The target is the LOC100145051 protein from Euteleostomi, and the sequence used here may be one domain of it. Its binding site spans a largely hydrophobic helical surface, the surrounding loops and an exposed strand. The binder is a 78-residue minibinder that meets this site with five strands.

Target sequence: MAKKVAVILAGCGVYDGSEIHESSAVYVHLSRAGAQTEFFAPNTDQMHVVSHTKGQPTKETRNVLEESARIARGNIKDLKDLDVSEYDAVIIPGGFGVAKNLSTWAVKGKDCSVAKEVEAVIKGFHGAKKPIGLCCISPVLAAKLFPGCELTVGCDTECEKYVHLQLPQICSK

Starting binder: QTLEELSDEYFDEYRKEGYVFIHIMKLDDIIEAAAIKDDKELWFIGNADEDYNNFLIIIIDKKKDTTSLYFLSYKKEN

The predicted pose of the binder on its target:
Amino acid sequence: MAKKVAVILAGCGVYDGSEIHESSAVYVHLSRAGAQTEFFAPNTDQMHVVSHTKGQPTKETRNVLEESARIARGNIKDLKDLDVSEYDAVIIPGGFGVAKNLSTWAVKGKDCSVAKEVEAVIKGFHGAKKPIGLCCISPVLAAKLFPGCELTVGCDTECEKYVHLQLPQICSK
Amino acid sequence: QTLEELSDEYFDEYRKEGYVFIHIMKLDDIIEAAAIKDDKELWFIGNADEDYNNFLIIIIDKKKDTTSLYFLSYKKEN
Repeated sequence: MAKKVAVILAGCGVYDGSEIHESSAVYVHLSRAGAQTEFFAPNTDQMHVVSHTKGQPTKETRNVLEESARIARGNIKDLKDLDVSEYDAVIIPGGFGVAKNLSTWAVKGKDCSVAKEVEAVIKGFHGAKKPIGLCCISPVLAAKLFPGCELTVGCDTECEKYVHLQLPQICSK
Repeated sequence: QTLEELSDEYFDEYRKEGYVFIHIMKLDDIIEAAAIKDDKELWFIGNADEDYNNFLIIIIDKKKDTTSLYFLSYKKEN
């Protein structure tokens, strides 16, 4: 039977959404493997709208789901409607939108939280022992949700703290 | 040190390592950047909250098929 794979998008564009090349490569790879791909995105406002030619924020407002629909060619669902039991795997392509729209990391740093809808999906796939693919910047979501990962903590008189994780790239396999 | 000063120090160190920055955006308490060096990509996000300057630095090595995440927090002085 064909595998069904959910792909979570965070908008459209590397600086304010999902990285378009990575997202397209994921879709093409899954299609070539005979998988059925279904796209999802949160129905929320984007944190930033960035002029990609200028590398600067704009005063525009955009919706993450509407922008993600540009990648999905309109065939996309609200993330709230994602039922983990219907899918064999989930993939989250990269882009700065992961840190901005799927979590609060861009604003809250170490006190960040993964968006509740995103957290529920990731924990749902993890609990069902189903594969979770995280590309580029997306591993930040797993690092926040599963704090049992190996930590290297360096602290000197400057009280600097760090965590180092090394993960294989999923999109490069 | 401010978020911007710390970020600029990181940018300078990565430039010394041969990274070329293709994107830097500074917006109040958030700084983001992207850089490339050969088969490596660097992704940088810095922010400031009430107590900390925080950084997430991600290095993707396409040749080795690895992604390294560095989380760094610097306590602000009152």

No experiment stands behind the structures or binding outcomes here; all are computed predictions. Each round makes substitutions in the parent, the best design so far, and is compared with it.

## Round 1: I45D and I60S

With I45D and I60S, the binder is predicted to grip the target worse. In the parent, Ile45 rests against target Phe96 and Trp105, and Ile60 against target Cys136. The variant has no reliable pose, so its contacts are unknown. Polar side chains probably suit these nonpolar partners poorly, though the two effects cannot be separated. The parent stays.

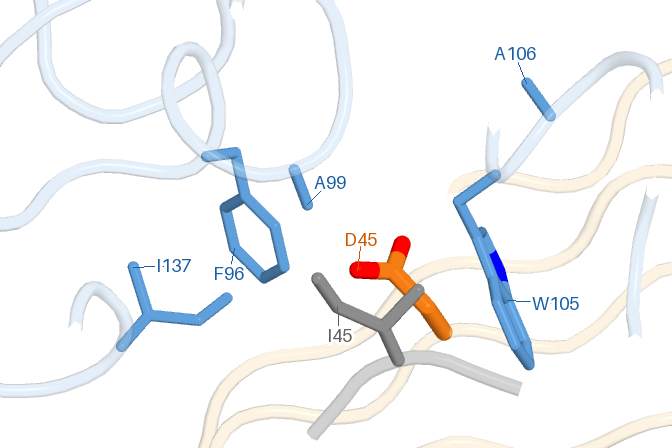
I45D, with the old side chain in gray, the new one in orange, and target residues including Phe96 and Trp105 in blue. Each close-up shows one of several predicted models, with close polar atoms joined by dashes; some don't hold up in repeat predictions, and the text doesn't count them.

## Round 2: N47I and T67N

When you put N47I and T67N into the binder, predicted affinity falls sharply. The parent's Asn47 hydrogen-bonds to the backbone of target Trp105, Ala106 and Gly109, while its Thr67 pairs backbone to backbone with target Leu167. The variant cannot be placed with confidence. Isoleucine cannot make side-chain hydrogen bonds, and asparagine favors strands less than threonine, so either could contribute. Both are dropped.

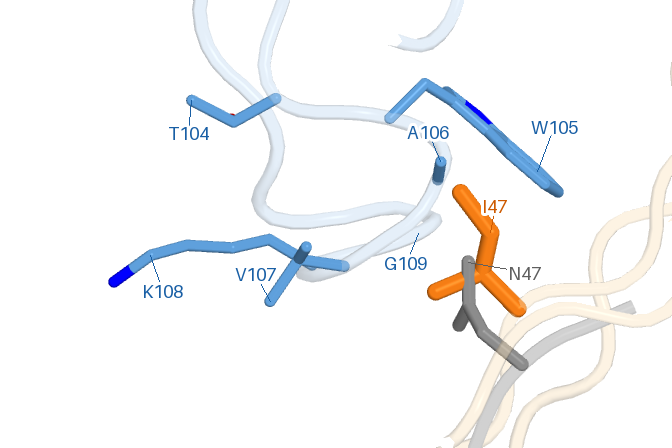
N47I near target Trp105, Ala106 and Gly109, with the variant laid onto the parent's pose.

## Round 3: F55M and Y70F

In silico, F55M with Y70F should leave affinity about the same. Binder residue 55 only grazes target Trp105 in either form. Binder Tyr70 lies against target His164, a contact that phenylalanine does not hold and that appears to matter little. The parent is kept.

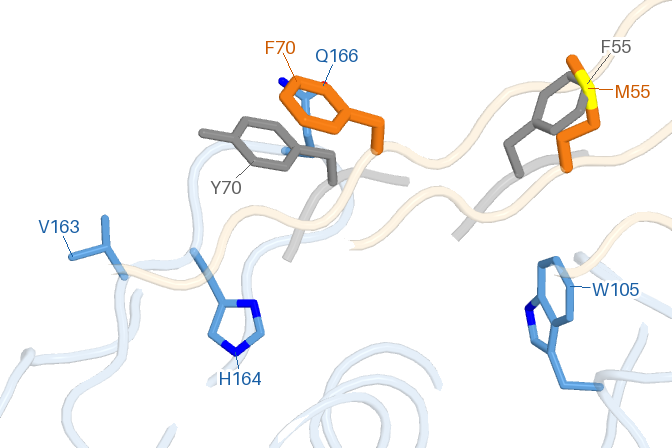
Y70F and F55M, with target Trp105, Val163, His164 and Gln166.

## Round 4: H23A

Carrying H23A, the binder is expected to bind far less readily. Binder His23 sits against target Tyr15 and Gly55, and the alanine variant yields no dependable pose. A methyl group is probably too small to cover the loop surface that the ring occupies. His23 stays.

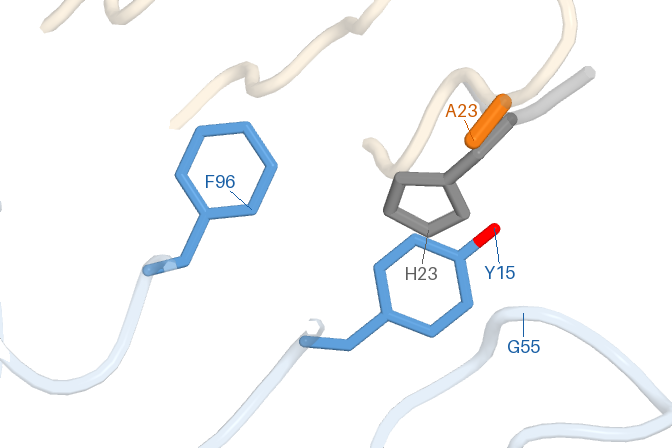
H23A, with target Tyr15, Gly55 and Phe96.

## Round 5: I30Y and F71L

With I30Y and F71L, the modelled binder grips the target far better. On the binder's second strand, Ile30 reaches only target Ala106, whereas tyrosine also reaches His48 and Lys100. Binder Leu27 gives up its own contact with that histidine. On the fifth strand, Leu71 keeps target Trp105 but loses phenylalanine's contacts with Val140, Ala143 and Val163, including a backbone hydrogen bond. The wider reach of tyrosine is a plausible cause, but neither substitution is tested alone. Both enter the new parent.

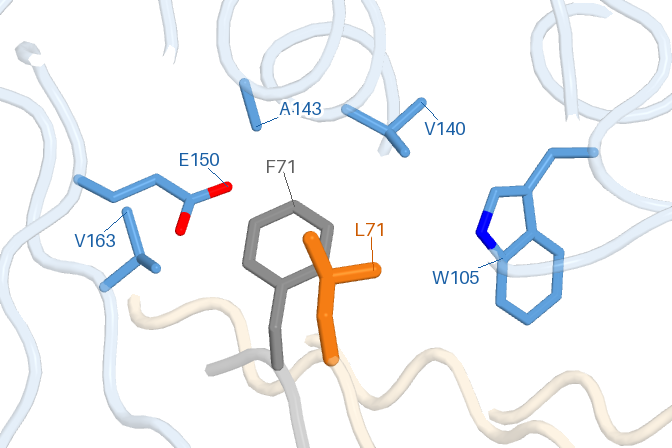
F71L, with target Trp105, Val140, Ala143 and Val163.

## Round 6: H23W and N47K

When you put in H23W and N47K, computed affinity holds. Binder Trp23 keeps target Tyr15 and Gly55 and adds Val50 and His52. Binder Lys47 lies along target Ala106 and Val107 without asparagine's hydrogen bonds, and binder Trp43 picks up target Ile137. Gains and losses may cancel. Neither substitution is kept.

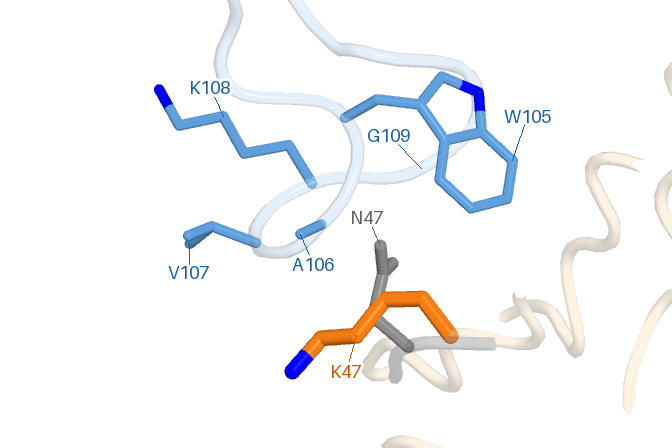
N47K, beside the target stretch from Trp105 to Gly109.

## Round 7: T66L

In silico, T66L should make little difference to affinity. Neither threonine nor leucine at this fifth-strand position keeps a lasting contact with the target, so the added hydrophobic surface seems to have no partner. The parent is unchanged.

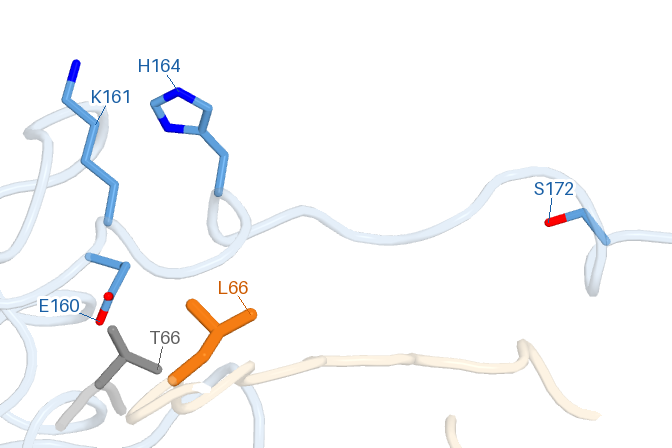
T66L, with target Glu160, Lys161, His164 and Ser172.

## Round 8: E32W and L69Y

Given E32W and L69Y, the binder is predicted to bind much less readily. The parent's Glu32 forms a salt bridge with target Lys100 and touches Phe96, while its Leu69 fits against target Pro139 and Val140. No trustworthy pose emerges for the variant. Losing the charge pair, crowding the interface with large rings, or both could be responsible. The pair is discarded.

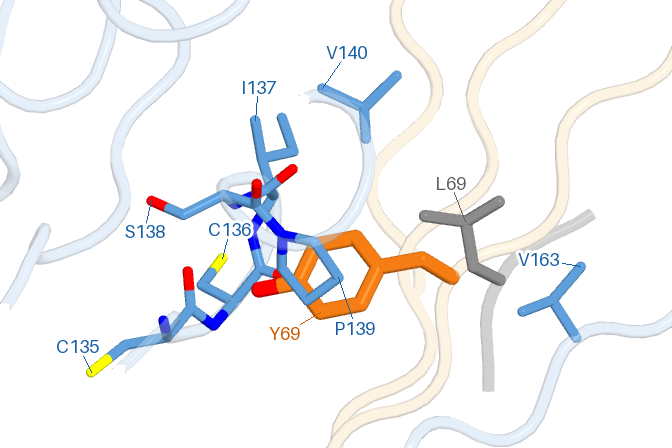
L69Y near target Pro139 and Val140, with the variant laid onto the parent's pose.

## Round 9: L56Y

With L56Y, the binder's predicted grip is worse. Leu56, on its fourth strand, contacts target Trp105 and Val140. Tyrosine keeps the tryptophan but leaves the valine, hydrogen-bonding instead to the backbone of target Gly109 and Lys110. Binder Asn54 and Leu71 lose target Trp105, and binder Leu69 loses target Pro139. The new bonds apparently do not repay the disturbed packing, and Leu56 stays.

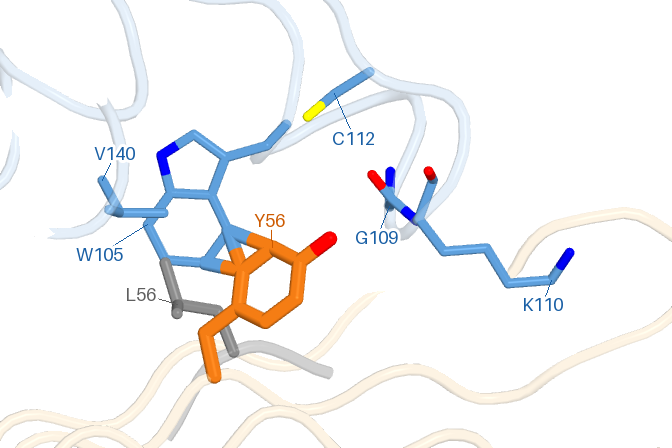
L56Y, with target Trp105, Gly109, Lys110 and Val140.

## Round 10: Y30E and I45V

When you introduce Y30E and I45V, modelled affinity drops steeply. Binder Tyr30 lies firmly against target His48, Lys100 and Ala106, but glutamate only brushes that area. Binder Val45 still meets target Phe96 and Trp105, and a few neighboring contacts shift. Loss of the ring is the more visible change, although the smaller valine may also cost something. Neither goes forward.

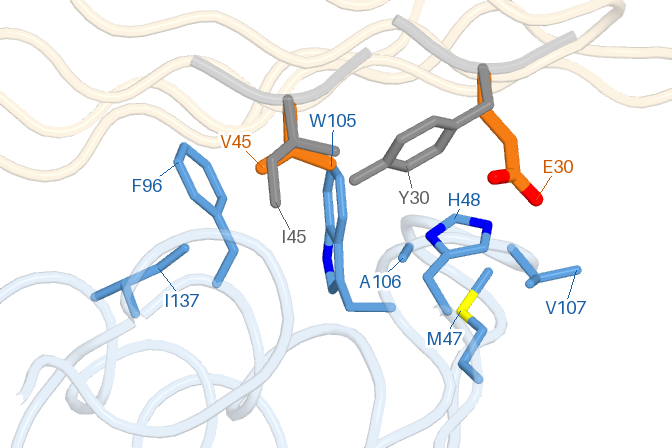
I45V and Y30E, with target His48, Phe96, Trp105 and Ala106.

## Round 11: A34M

In silico, A34M should raise affinity for the target. Ala34, on the binder's second strand, has no stable contact, while methionine reaches target Tyr15. Binder Trp43 also gains target Glu19 and Gly95, though binder Glu32 slips off target Phe96. A long, flexible, nonpolar side chain likely fills a gap beside the tyrosine ring. This variant becomes the parent.

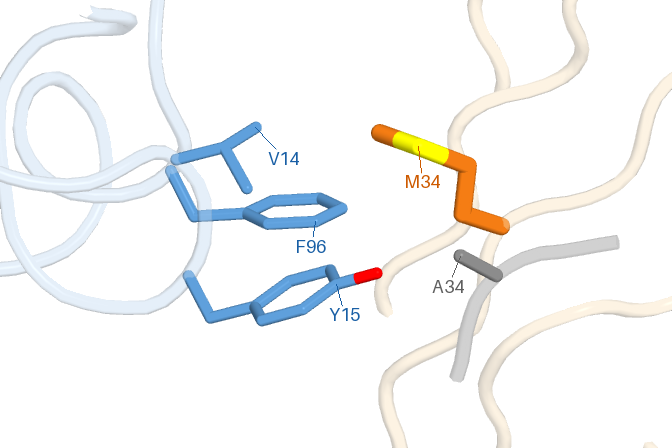
A34M, with target Val14, Tyr15 and Phe96.

## Round 12: T66Y and L69I

Bearing T66Y and L69I, the binder is expected to bind less readily. Binder Thr66 skims target Gln166, and tyrosine finds no steady partner. Binder Ile69 retains target Pro139 and Leu165 but loses Val140, as does binder Leu56. Isoleucine's branching near the backbone may fit this patch less well, though the tyrosine cannot be excluded as a cause. The parent stands.

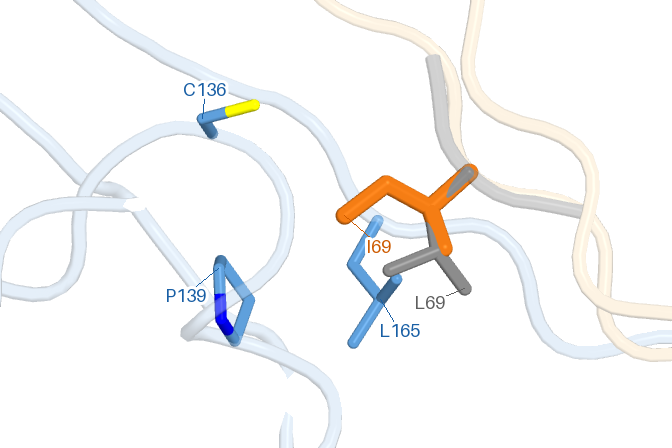
L69I near target Cys136, Pro139 and Leu165, with the parent laid onto the variant's pose.

## Round 13: M25I and L56V

With M25I and L56V, the binder is computed to grip far worse. Binder Ile25 keeps methionine's target partners Val50, Gln56 and Pro57 and adds Gly55. Binder Val56 retains target Trp105 but falls short of Ile137 and Val140. Among other shifts, binder Met34 and Leu71 lose target Tyr15 and Trp105, respectively. An underfilled hydrophobic patch is one likely explanation, but either substitution may contribute. Both are dropped.

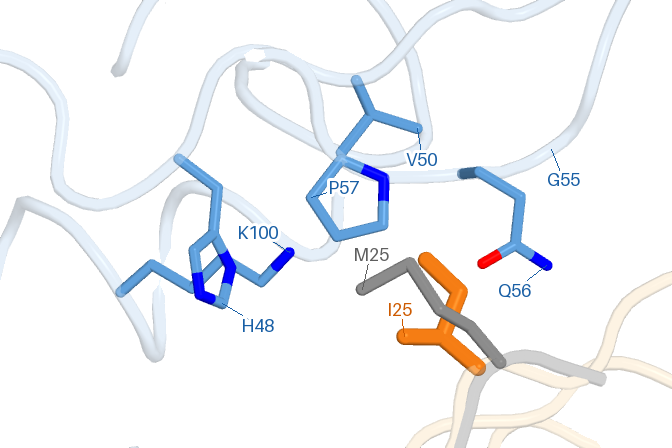
M25I, with target Val50, Gly55, Gln56 and Pro57.

## Round 14: E32V and S73V

When you put E32V and S73V into the binder, predicted affinity falls a long way. Binder Val32 touches target Phe96 but cannot form the salt bridge to Lys100. Binder Ser73 pairs with the backbone of target Glu160, whereas valine there contacts target Lys110 instead. The new packing seems a poor exchange for these polar links. The parent is retained.

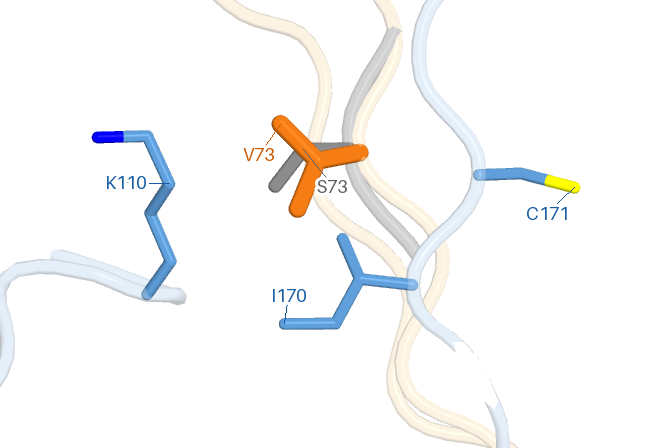
S73V with target Lys110, Ile170 and Cys171, the parent laid onto the variant's pose.

## Round 15: I45M and S68L

In silico, I45M and S68L should not appreciably alter affinity. Binder Met45 keeps target Phe96 and Trp105 and extends to Ala99, Lys100 and Ala106. Binder Leu68 forfeits serine's hydrogen bond to target Gln166. The changes may offset each other, or both may be minor. Neither is adopted.

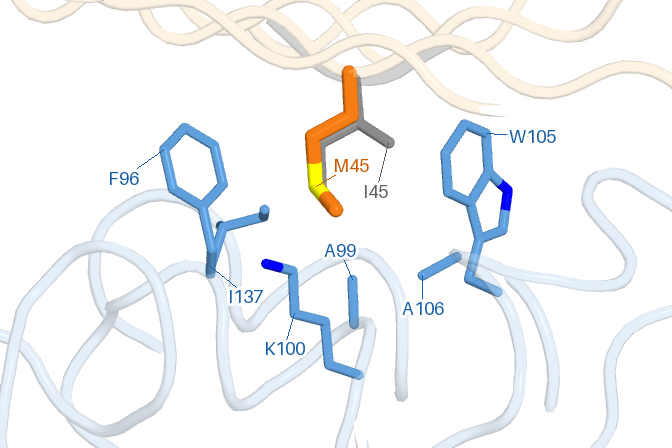
I45M, with target Phe96, Ala99, Lys100, Trp105 and Ala106.

## Round 16: F44M and Y70K

Carrying F44M and Y70K, the binder is predicted to bind much as before. Binder residue 44 hardly reaches target Phe96 with either side chain. Binder Lys70 loses tyrosine's contact with target His164, again suggesting that it is dispensable, and binder Tyr30 loses target Lys100. The parent stays.

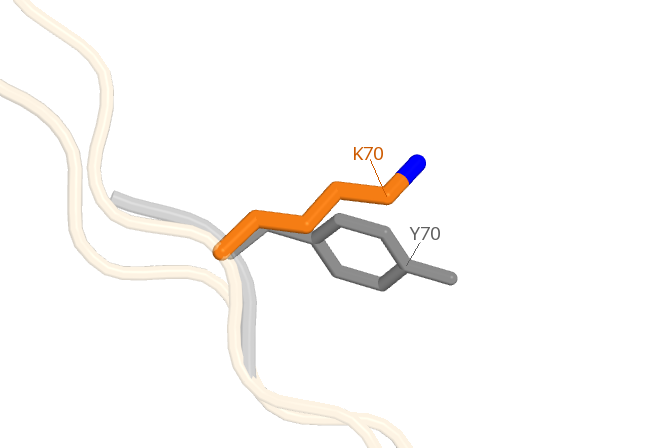
Y70K, with the parent laid onto the variant's pose and no target residue near enough to draw.

## Round 17: D49T and I58A

With D49T and I58A, the binder is predicted to grip the target better. Asp49, in a binder loop, sits near the like charge of target Asp111; threonine removes that pairing and rests against target Lys108. Binder Ala58 gives up most of isoleucine's contact with target Cys136 and Ile137. Meanwhile, binder Glu32 regains target Phe96, and binder Asn54 hydrogen-bonds to the backbone of target Lys110. Relief of repulsion is a plausible reason, although the substitutions are not separated. Both are kept.

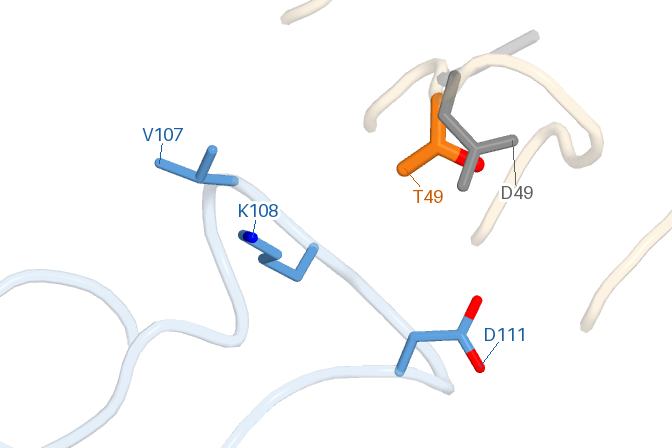
D49T, with target Val107, Lys108 and Asp111.

## The best design and what the target wants

The round 17 variant is the best overall. It carries I30Y, A34M, D49T, I58A and F71L, has a confidently modelled interface, and is predicted to bind far better than the start.

Final binder: QTLEELSDEYFDEYRKEGYVFIHIMKLDDYIEAMAIKDDKELWFIGNATEDYNNFLIAIIDKKKDTTSLYLLSYKKEN

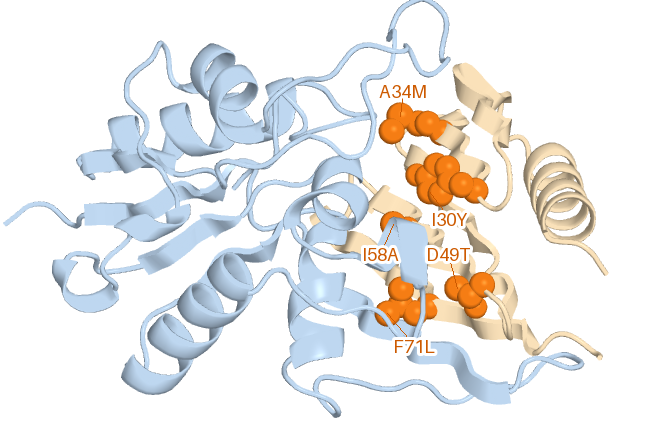
The final complex, with the target in pale blue, the binder in pale orange and side chains that differ from the start as orange spheres.

The predictions favor a closely fitted hydrophobic center, where binder Trp43, Ile45, Leu56, Leu69 and Leu71 cover target Phe96, Trp105, Ile137, Pro139 and Val140. Leucine fares best among the residues tried at binder positions 56 and 69, and position 45 appears to accept isoleucine or methionine. Around this center, they favor rings at binder positions 23 and 30 and a methionine at 34 that reaches target Tyr15.

The favored polar features are an acid at binder position 32 opposite target Lys100, a neutral residue at binder position 49 near target Asp111, and backbone pairing between the binder's fifth strand and the target's exposed strand. Binder positions 44, 55, 66 and 70 appear to contribute little through their side chains.

The clearest things to avoid are alanine at binder position 23 and tyrosine at 56, each of which lowers predicted affinity on its own. Paired substitutions also argue, less directly, against acids at binder positions 30 and 45 and against trading the salt bridge or strand pairing for hydrophobic bulk.